# Design review of an antibody Fv against a Telluria ATPase domain protein

The target is a histidine kinase/HSP90-like ATPase domain-containing protein from the Telluria group, and the sequence used may be a single domain of it.

Target sequence: MKDRETDLIIQLASNLVNAIRKLEPQFESAFYRFFVEDYQLESCSSYTVPGDVFIVSALDQDEFFVSMNDICLELMQEMEKSPGLLLITVHKNFDYKIEFEYENMNKWNISLLDGGIGIPTE

Starting Fv: VH: QVQLQQSGAELAKPGASVNLSCKASGYTFLVYAMHWVKQRPGQGLEWIGYIVPQFGFTSYNQQFKDKATLTADKSSSTAYMQLSRLTYEDSSVYYCARAPLDYYDYYNYLDVWGTGTTVTVSS VL: DVLMTQIPLSLPVSLGDQASISCRSSQNLVFSSGINLLEWYLQKPGQSPKLLIYKASNRYSGVPDRFSGSGSGTDFTLKISRVEAEDLGVYYCFQSYDSPRTFGSGTKLEIK

Folding the sequences together gives this model.
């Protein structure tokens, strides 16, 4: 993995944890889903606590989404992997994971609509 | 008042190691990265790398990968840099400097700098 | 590595003059979002560096408004509208776009 890709991933994981900790210091897991195709992007974020899930409000947390989308877009460009989908997962114990998907752009949907559970799904 | 207090001057022989410290106060240590910068006498600034104390993540300038080791102690809000296998080229002032990791500021700008530690490598 | 070239290396001025310092990078420093990862630092004699400008044009808190940054991509400028004695020292541009992060060679602002 290139040094620049590693720096961008560190920034993404750090921003996600820091933003979610301000909303809920006792969170268990937090997620950021980012999709880009042809100058269009979509993103969604959620976090869990024991027994519950919360969708991060894009209206209330707009600076968070702008920052994360900028870094995600830059990472996908550095990897030359656009269009594409990425998912960042962080946990309160500071474990993190980043995953990429280039075939199924419906993967990892984060929603409470239509029977959704608010965490990434296959 | 945000402060980064660096350890005192070091005199070492070639081949030795030194451990430099940078104690943070006046802010939340875990929501900032700590960078390290070298300045040779009368010369410019050279970026060494950073540590993210919250996660233990490190990133190094490849020129320093085998020279510098960055660590942090969360309980004392102190960052450390060990310089190994010292040569005369390592004689410099070394600064620590913090960078925000707040979700508003993902750009690693170095907003507060330490006082600097002079390392002199002499036989 | 991104090479950061500063011009001039030495800039003699009289107090009250305007000063202009150029920084050129060997690579584009702009994210696709349009944000330039370019900073300016001042190191006064005997002191640690201090942040002046981030994102090419944003003044850091407490920095006087006589300091302004401009530019995009590979060409950046720091201007001081009226030089004061406290402004003397060495100015460095710095890129945080690529790894390793790199400083310019410095511009010494000094009295004629």
């Amino acid at each position: 993995m290139k040094d620049r890709e590693t720096d961008l991933i560190i920034q993404l994981a750090s921003n996600l944890v820091n933003a979610i900790r301000k909303l809920e210091p006792q969170f268990e897991s937090a997620f950021y889903r980012f999709f880009v195709e042809d100058y269009q992007l979509e993103s969604c974020s959620s976090y869990t606590v024991p027994g519950d899930v919360f969708i991060v409000s894009a209206l209330d947390q707009d600076e968070f989404f702008v920052s994360m989308n900028d870094i995600c877009l830059e990472l996908m460009q550095e990897m030359e992997k656009s269009p594409g989908l990425l998912l960042i997962t962080v946990h309160k114990n500071f474990d993190y994971k980043i995953e990429f998907e280039y075939e199924n752009m419906n993967k990892w949907n984060i929603s409470l609509l239509d029977g959704g559970i608010g965490i990434p799904t296959e | 008042q945000v402060q980064l207090q660096q350890s005192g001057a070091e005199l070492a022989k070639p081949g030795a190691s030194v451990n430099l410290s940078c104690k943070a106060s006046g802010y939340t240590f875990l929501v900032y990265a700590m960078h390290w910068v070298k300045q040779r006498p009368g010369q410019g600034l050279e970026w060494i790398g950073y540590i993210v104390p919250q996660f233990g993540f490190t990133s190094y300038n490849q020129q320093f990968k085998d020279k510098a080791t960055l660590t942090a102690d969360k309980s004392s809000s102190t960052a450390y840099m060990q310089l190994s296998r010292l040569t005369y080229e390592d004689s410099s002032v070394y600064y620590c400097a913090r960078a925000p990791l707040d979700y508003y500021d993902y750009y690693n700008y170095l907003d507060v700098w330490g006082t600097g530690t002079t390392v002199t490598v002499s036989s | 590595d991104v090479l950061m070239t500063q011009i001039p290396l030495s800039l003699p001025v009289s107090l009250g003059d305007q000063a202009s310092i150029s920084c050129r990078s060997s690579q584009n420093l702009v994210f696709s979002s349009g944000i330039n990862l370019l900073e300016w630092y001042l190191q006064k004699p005997g002191q640690s560096p201090k942040l002046l400008i981030y994102k090419a044009s944003n003044r850091y808190s407490g920095v006087p408004d006589r300091f302004s940054g401009s530019g995009s991509g590979t060409d950046f400028t720091l201007k001081i509208s009226r030089v004061e004695a406290e402004d003397l020292g060495v100015y460095y541009c710095f890129q945080s776009y690529d790894s390793p992060r790199t400083f310019g060679s410095g511009t010494k602002l000094e009295i004629k």

The site was mostly helical, running over target residues D3 to K22 and E63 to Q77, with F94 and Y96 contributed by strands. Binder residues are labelled HC (heavy chain) or LC (light chain) and numbered sequentially along each chain. Every structure and every effect on binding described here was computed, and none was measured.

1. The binder with LC D98R was a weaker predicted hit than the starting design. The aspartate, in CDR-L3, had only grazed target R4. Arginine formed a salt bridge with target E78 but also lay against R4, bringing positive charges together, and HC Q54 lost its hydrogen bond to target N18. Repulsion probably outweighed the new bridge, and the change was dropped.

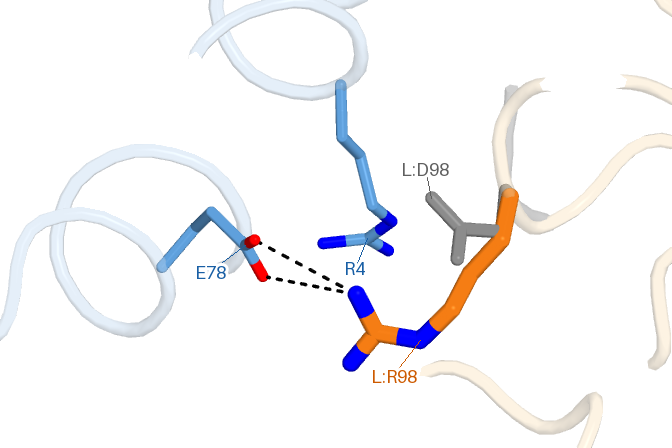
LC D98R beside target R4 and E78, with the old side chain in gray, the new one in orange and target residues in blue. Dashes in these pictures mark polar contacts in a single prediction; some don't hold up in repeat predictions, and the text doesn't count them.

2. In a word, the prediction for HC Q54G was better. The glutamine, in CDR-H2, had hydrogen-bonded to target N18 and rested on target F94, which glycine hardly reached. However, HC L30 and HC V31 now met F94 and HC F55 reached target Y96, while HC Q62 lost a hydrogen bond to target D3. Removing the side chain may have let hydrophobic neighbours settle onto the aromatic patch. This mutant became the best design so far.

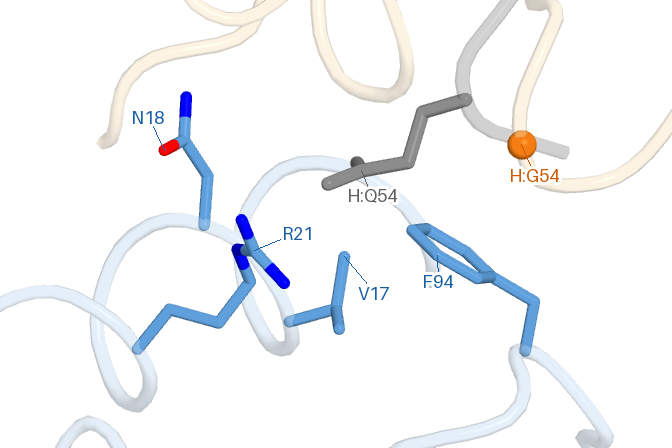
HC Q54G with target V17, N18, R21 and F94.

3. LC D98R, now added to HC Q54G, tended to worsen modelled binding. Slight contact with target R4 again gave way to close contact between like charges, alongside the salt bridge to target E78. Nothing was lost elsewhere this time, which strengthened the case for a local charge conflict. The change was not kept.

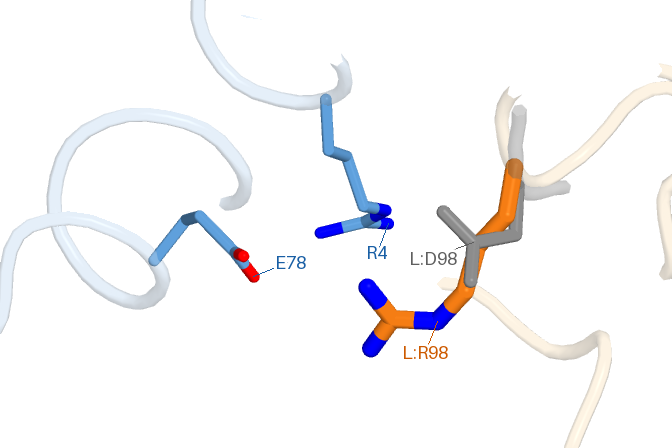
LC D98R with target R4 and E78.

4. Predicted binding after LC S99A was essentially unchanged. Serine and alanine both sat against target D3 from CDR-L3, so the hydroxyl appeared to add little. HC S59 lost its hydrogen bond to target D7 at no evident cost. The serine was retained.

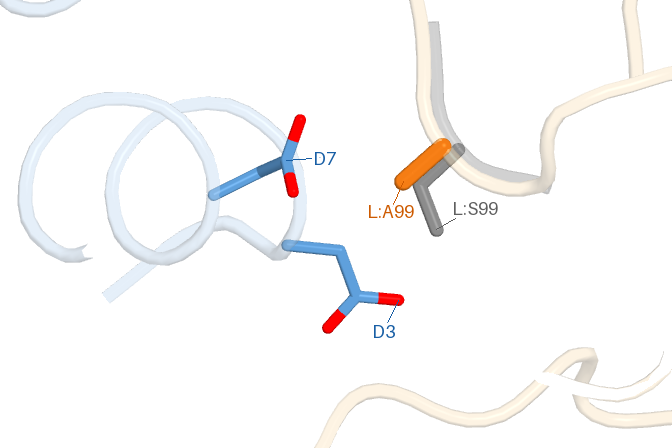
LC S99A with target D3 and D7.

5. Introduced into the best design so far, HC Y103S was a neutral change for computed binding. The CDR-H3 tyrosine had covered target A19, E63 and F64, with a backbone hydrogen bond to target S67. Serine only brushed target N18 and K22, while LC F31 gained contact with target D70. The contacts did not explain why so large a loss was tolerated. The tyrosine stayed.

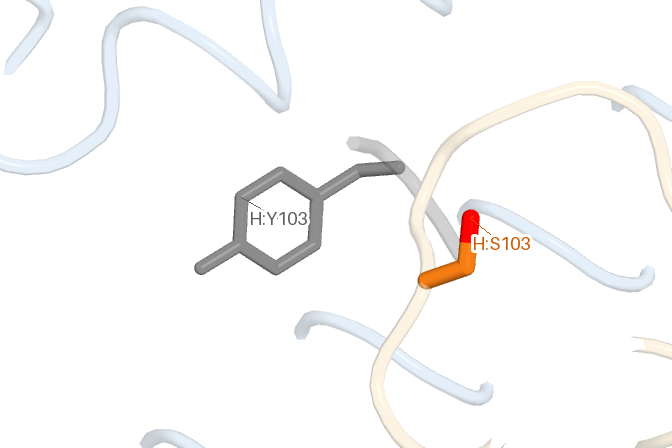
HC Y103S, with the old binder laid onto the new pose and no target residue near enough to draw.

6. The binder with LC F31P was a far weaker predicted hit than the best design so far. Proline touched target E74 from CDR-L1, as phenylalanine had, but neighbouring LC S32 lost its backbone hydrogen bond to E74, and HC S59 lost its bond to target D7. Proline restricts the backbone and offers less surface, so it may have disturbed the loop's fit. It was discarded.

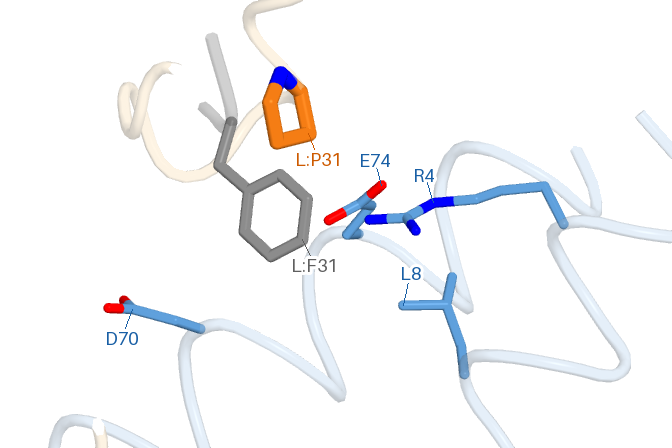
LC F31P with target R4, L8, D70 and E74.

7. For HC F29D, the modelled outcome in a word was better. The CDR-H1 phenylalanine had made no steady contact with the target, whereas the aspartate hydrogen-bonded to target R21 through its backbone. HC V31 gained contact with target S14 and a backbone hydrogen bond to target N18. HC L30 moved from target F94 to N18, and HC S59 lost its bond to target D7.

An acid could suit the neighbourhood of R21, but no salt bridge appeared, so the gain more plausibly came from the loop reseating along the helix. HC Q54G + F29D became the best design so far.

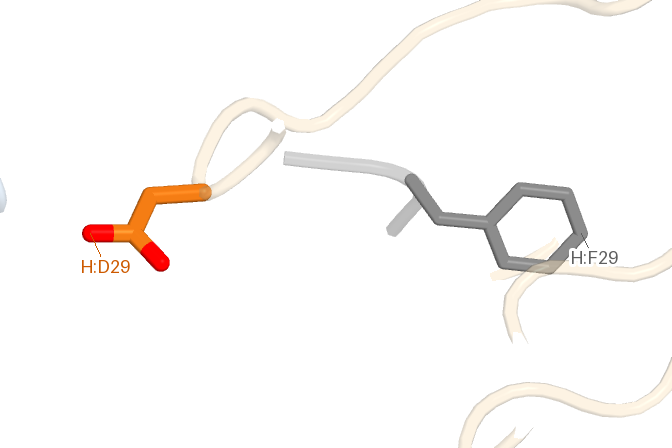
HC F29D, with the old binder laid onto the new pose and no target residue near enough to draw.

8. LC F31H sharply worsened predicted binding. Histidine kept the phenylalanine's contact with target E74 and added hydrogen bonds to E74 and target R4, while LC S99 gained contact with target D3. Yet the backbone bond from LC S32 to E74 disappeared, as it had with proline. HC V31 also left target F94, and HC Y50 no longer lay against target D7. The new polar bonds apparently could not replace the fit provided by phenylalanine, which was retained.

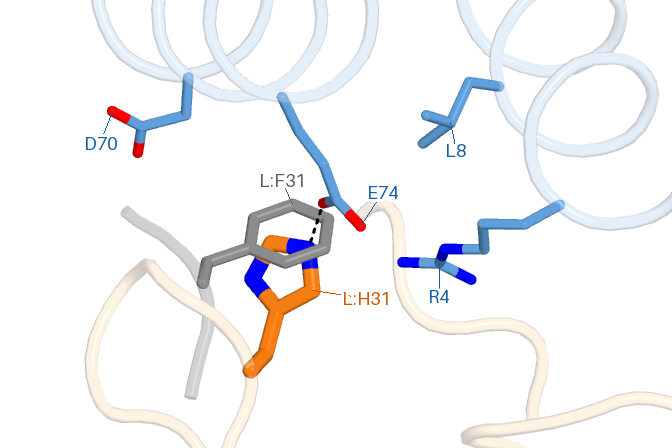
LC F31H with target R4, L8, D70 and E74.

9. Computed binding after HC F55H was greatly reduced. From CDR-H2, phenylalanine had spanned target I10, A13, S14, F94 and Y96, where helix meets strands. Histidine held only F94. A hydrogen bond from HC S59 to target D7 and contact between LC S99 and target D3 did not compensate. This largely nonpolar patch probably needed the larger, more hydrophobic ring, and the change was dropped.

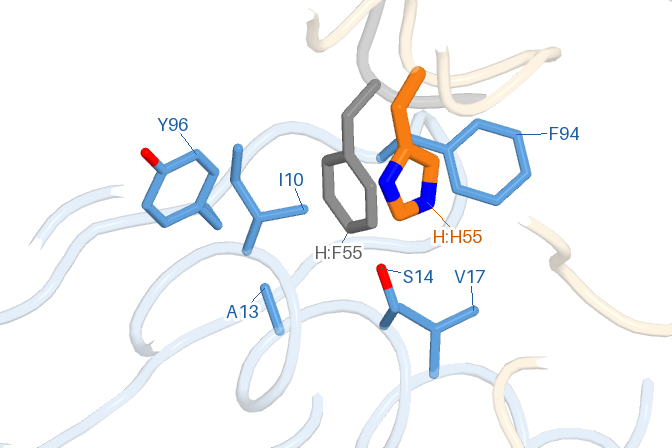
HC F55H with target I10, A13, S14, V17, F94 and Y96.

10. Introduced into HC Q54G + F29D, LC D98R was a predicted setback for binding. Where aspartate had scarcely met target R4, arginine again crowded it while bridging to target E78. HC K74 also approached the like-charged target R21, and HC Y107 gained a backbone hydrogen bond to target Q11. HC Y103 left target N18, HC Y106 left target S67, and LC S32 lost its bond to target Q77. The conflict with R4 was common to every background and remained the likeliest cause. The aspartate stayed.

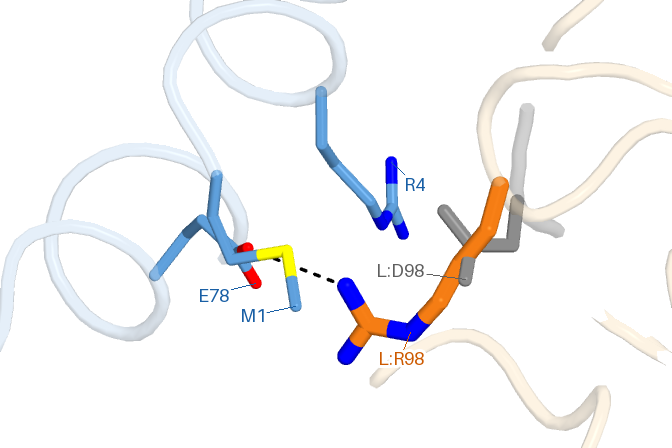
LC D98R with target M1, R4 and E78.

11. The binder with LC Y97F was predicted to be comparable to the best design so far. Losing the hydroxyl in CDR-L3 removed a hydrogen bond to target E74, but the ring contact and backbone hydrogen bond with target R4 survived. HC V31 lost contact with target F94, and HC Y106 with target S67. The hydroxyl seemed dispensable, but the change offered no gain and was not adopted.

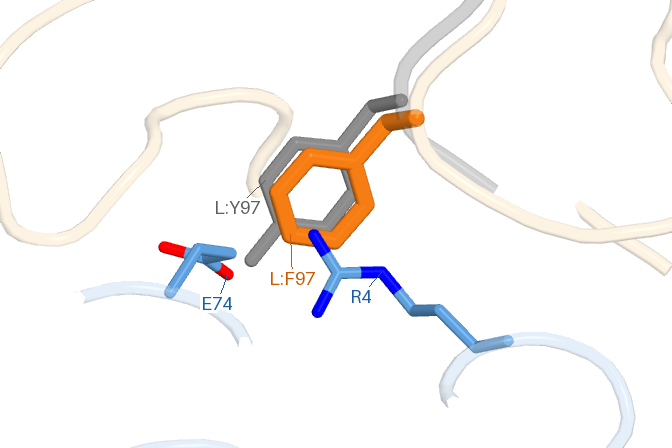
LC Y97F with target R4 and E74.

12. The prediction for LC F31G, in a word, was worse. Glycine gave up nearly all of the ring's contact with target E74, and LC Y97 lost its hydrogen bond to that residue. Contacts of HC Y50 with target D7 and HC Y103 with target N18 also went, while LC S99 gained one with target D3. Unlike proline and histidine, glycine spared the LC S32 backbone bond, perhaps explaining the smaller drop. Phenylalanine stayed, having outperformed each replacement.

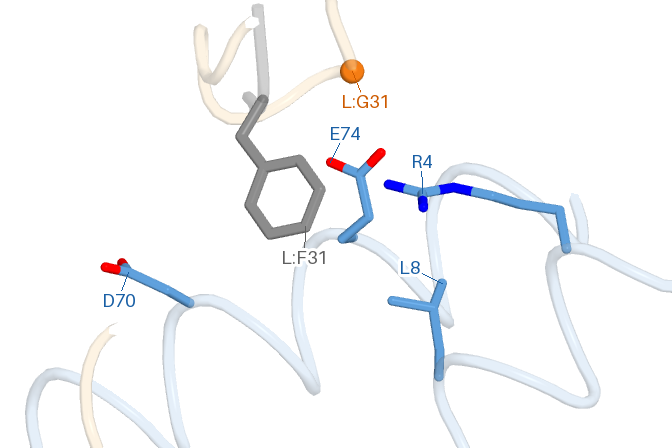
LC F31G with target R4, L8, D70 and E74.

13. HC Y106F tended to leave modelled binding alone. The CDR-H3 tyrosine had lain against target S67, D70 and I71, with a backbone hydrogen bond to target Q11. Phenylalanine lost that bond and rested on Q11 and I71. A ring between the helices may have been enough, though no nonaromatic residue was tested. The tyrosine was kept.

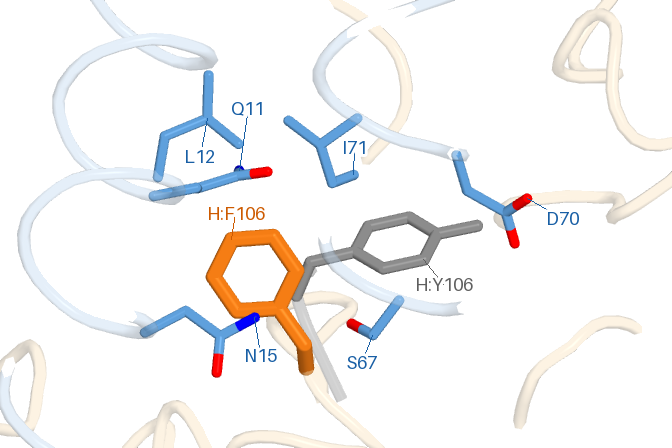
HC Y106F with target Q11, L12, N15, S67, D70 and I71.

14. Predicted binding after HC Y107D was about the same. Both residues made only marginal contact with target Q11 from CDR-H3, although neighbouring HC Y106 lost contact with target S67. The position seemed too peripheral for the added charge to matter, and the change was not carried forward.

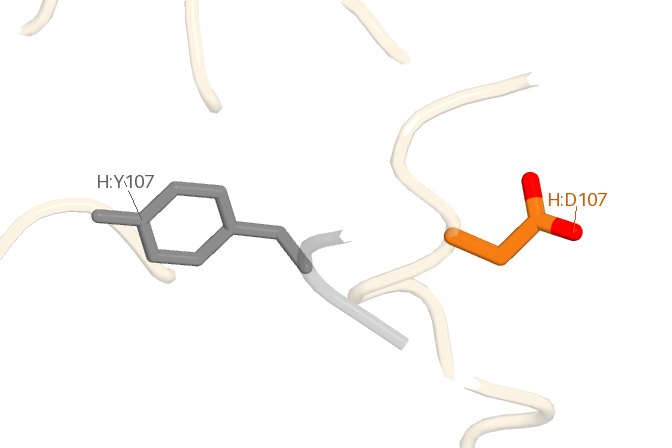
HC Y107D, with the old binder laid onto the new pose and no target residue near enough to draw.

15. HC L30D was a neutral change for expected binding. In CDR-H1, aspartate lay against target N18 as leucine had, and formed no salt bridge with target R21 or K22. HC S59 regained its bond to target D7, while HC V31 left target F94 and HC K74 approached the like-charged R21. Hydrophobicity did not appear essential here, but the leucine stayed.

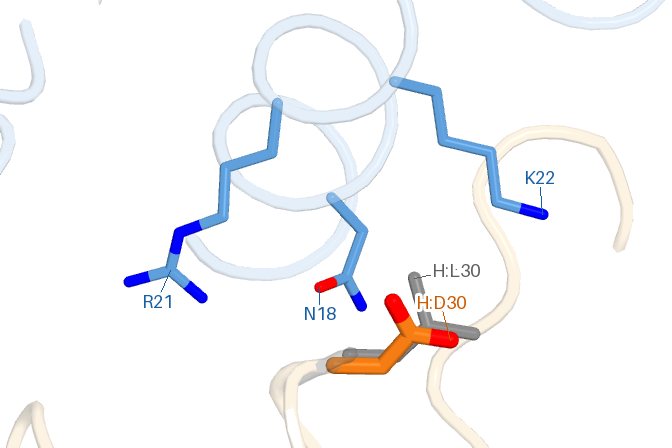
HC L30D with target N18, R21 and K22.

16. The binder with HC Y103W was a comparable predicted hit to the best design so far. Tyrosine had touched target N18, A19, K22 and F64. Tryptophan gave up K22 but added target N15 and E63, plus a backbone hydrogen bond to target S67. Since serine had also been neutral, side-chain size at this position seemed to matter little. The change was not adopted.

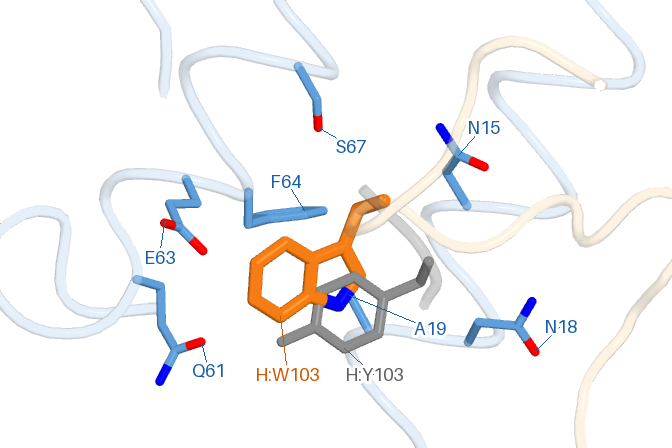
HC Y103W with target N15, N18, A19, Q61, E63, F64 and S67.

The best design overall was HC Q54G + F29D, with the light chain unchanged. It was predicted to bind better than the starting design, and its interface was modelled with confidence.

Final sequence: VH: QVQLQQSGAELAKPGASVNLSCKASGYTDLVYAMHWVKQRPGQGLEWIGYIVPGFGFTSYNQQFKDKATLTADKSSSTAYMQLSRLTYEDSSVYYCARAPLDYYDYYNYLDVWGTGTTVTVSS VL: DVLMTQIPLSLPVSLGDQASISCRSSQNLVFSSGINLLEWYLQKPGQSPKLLIYKASNRYSGVPDRFSGSGSGTDFTLKISRVEAEDLGVYYCFQSYDSPRTFGSGTKLEIK

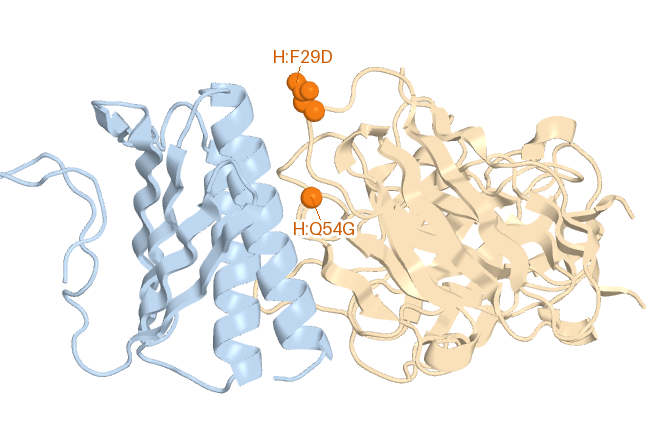
The final complex, with the target in pale blue, the binder in pale orange and side chains that differ from the start as orange spheres.

For this target, the predictions favored phenylalanine at two positions: HC 55, over the patch around target I10, A13, F94 and Y96, and LC 31, beside target E74, where LC S32 made its backbone hydrogen bond. They also favored glycine at HC 54 and aspartate at HC 29, which appeared to seat CDR-H1 against target S14, N18 and R21. HC Y50 and LC R101 held target D7 in the final model, though neither was varied.

Phenylalanine served as well as tyrosine at LC 97 and HC 106, and the changes tried at HC 30, HC 103, HC 107 and LC 99 made little predicted difference. The predictions argued against histidine at HC 55, against proline, histidine or glycine at LC 31, and against arginine at LC 98, where a salt bridge to target E78 came with a like charge next to target R4.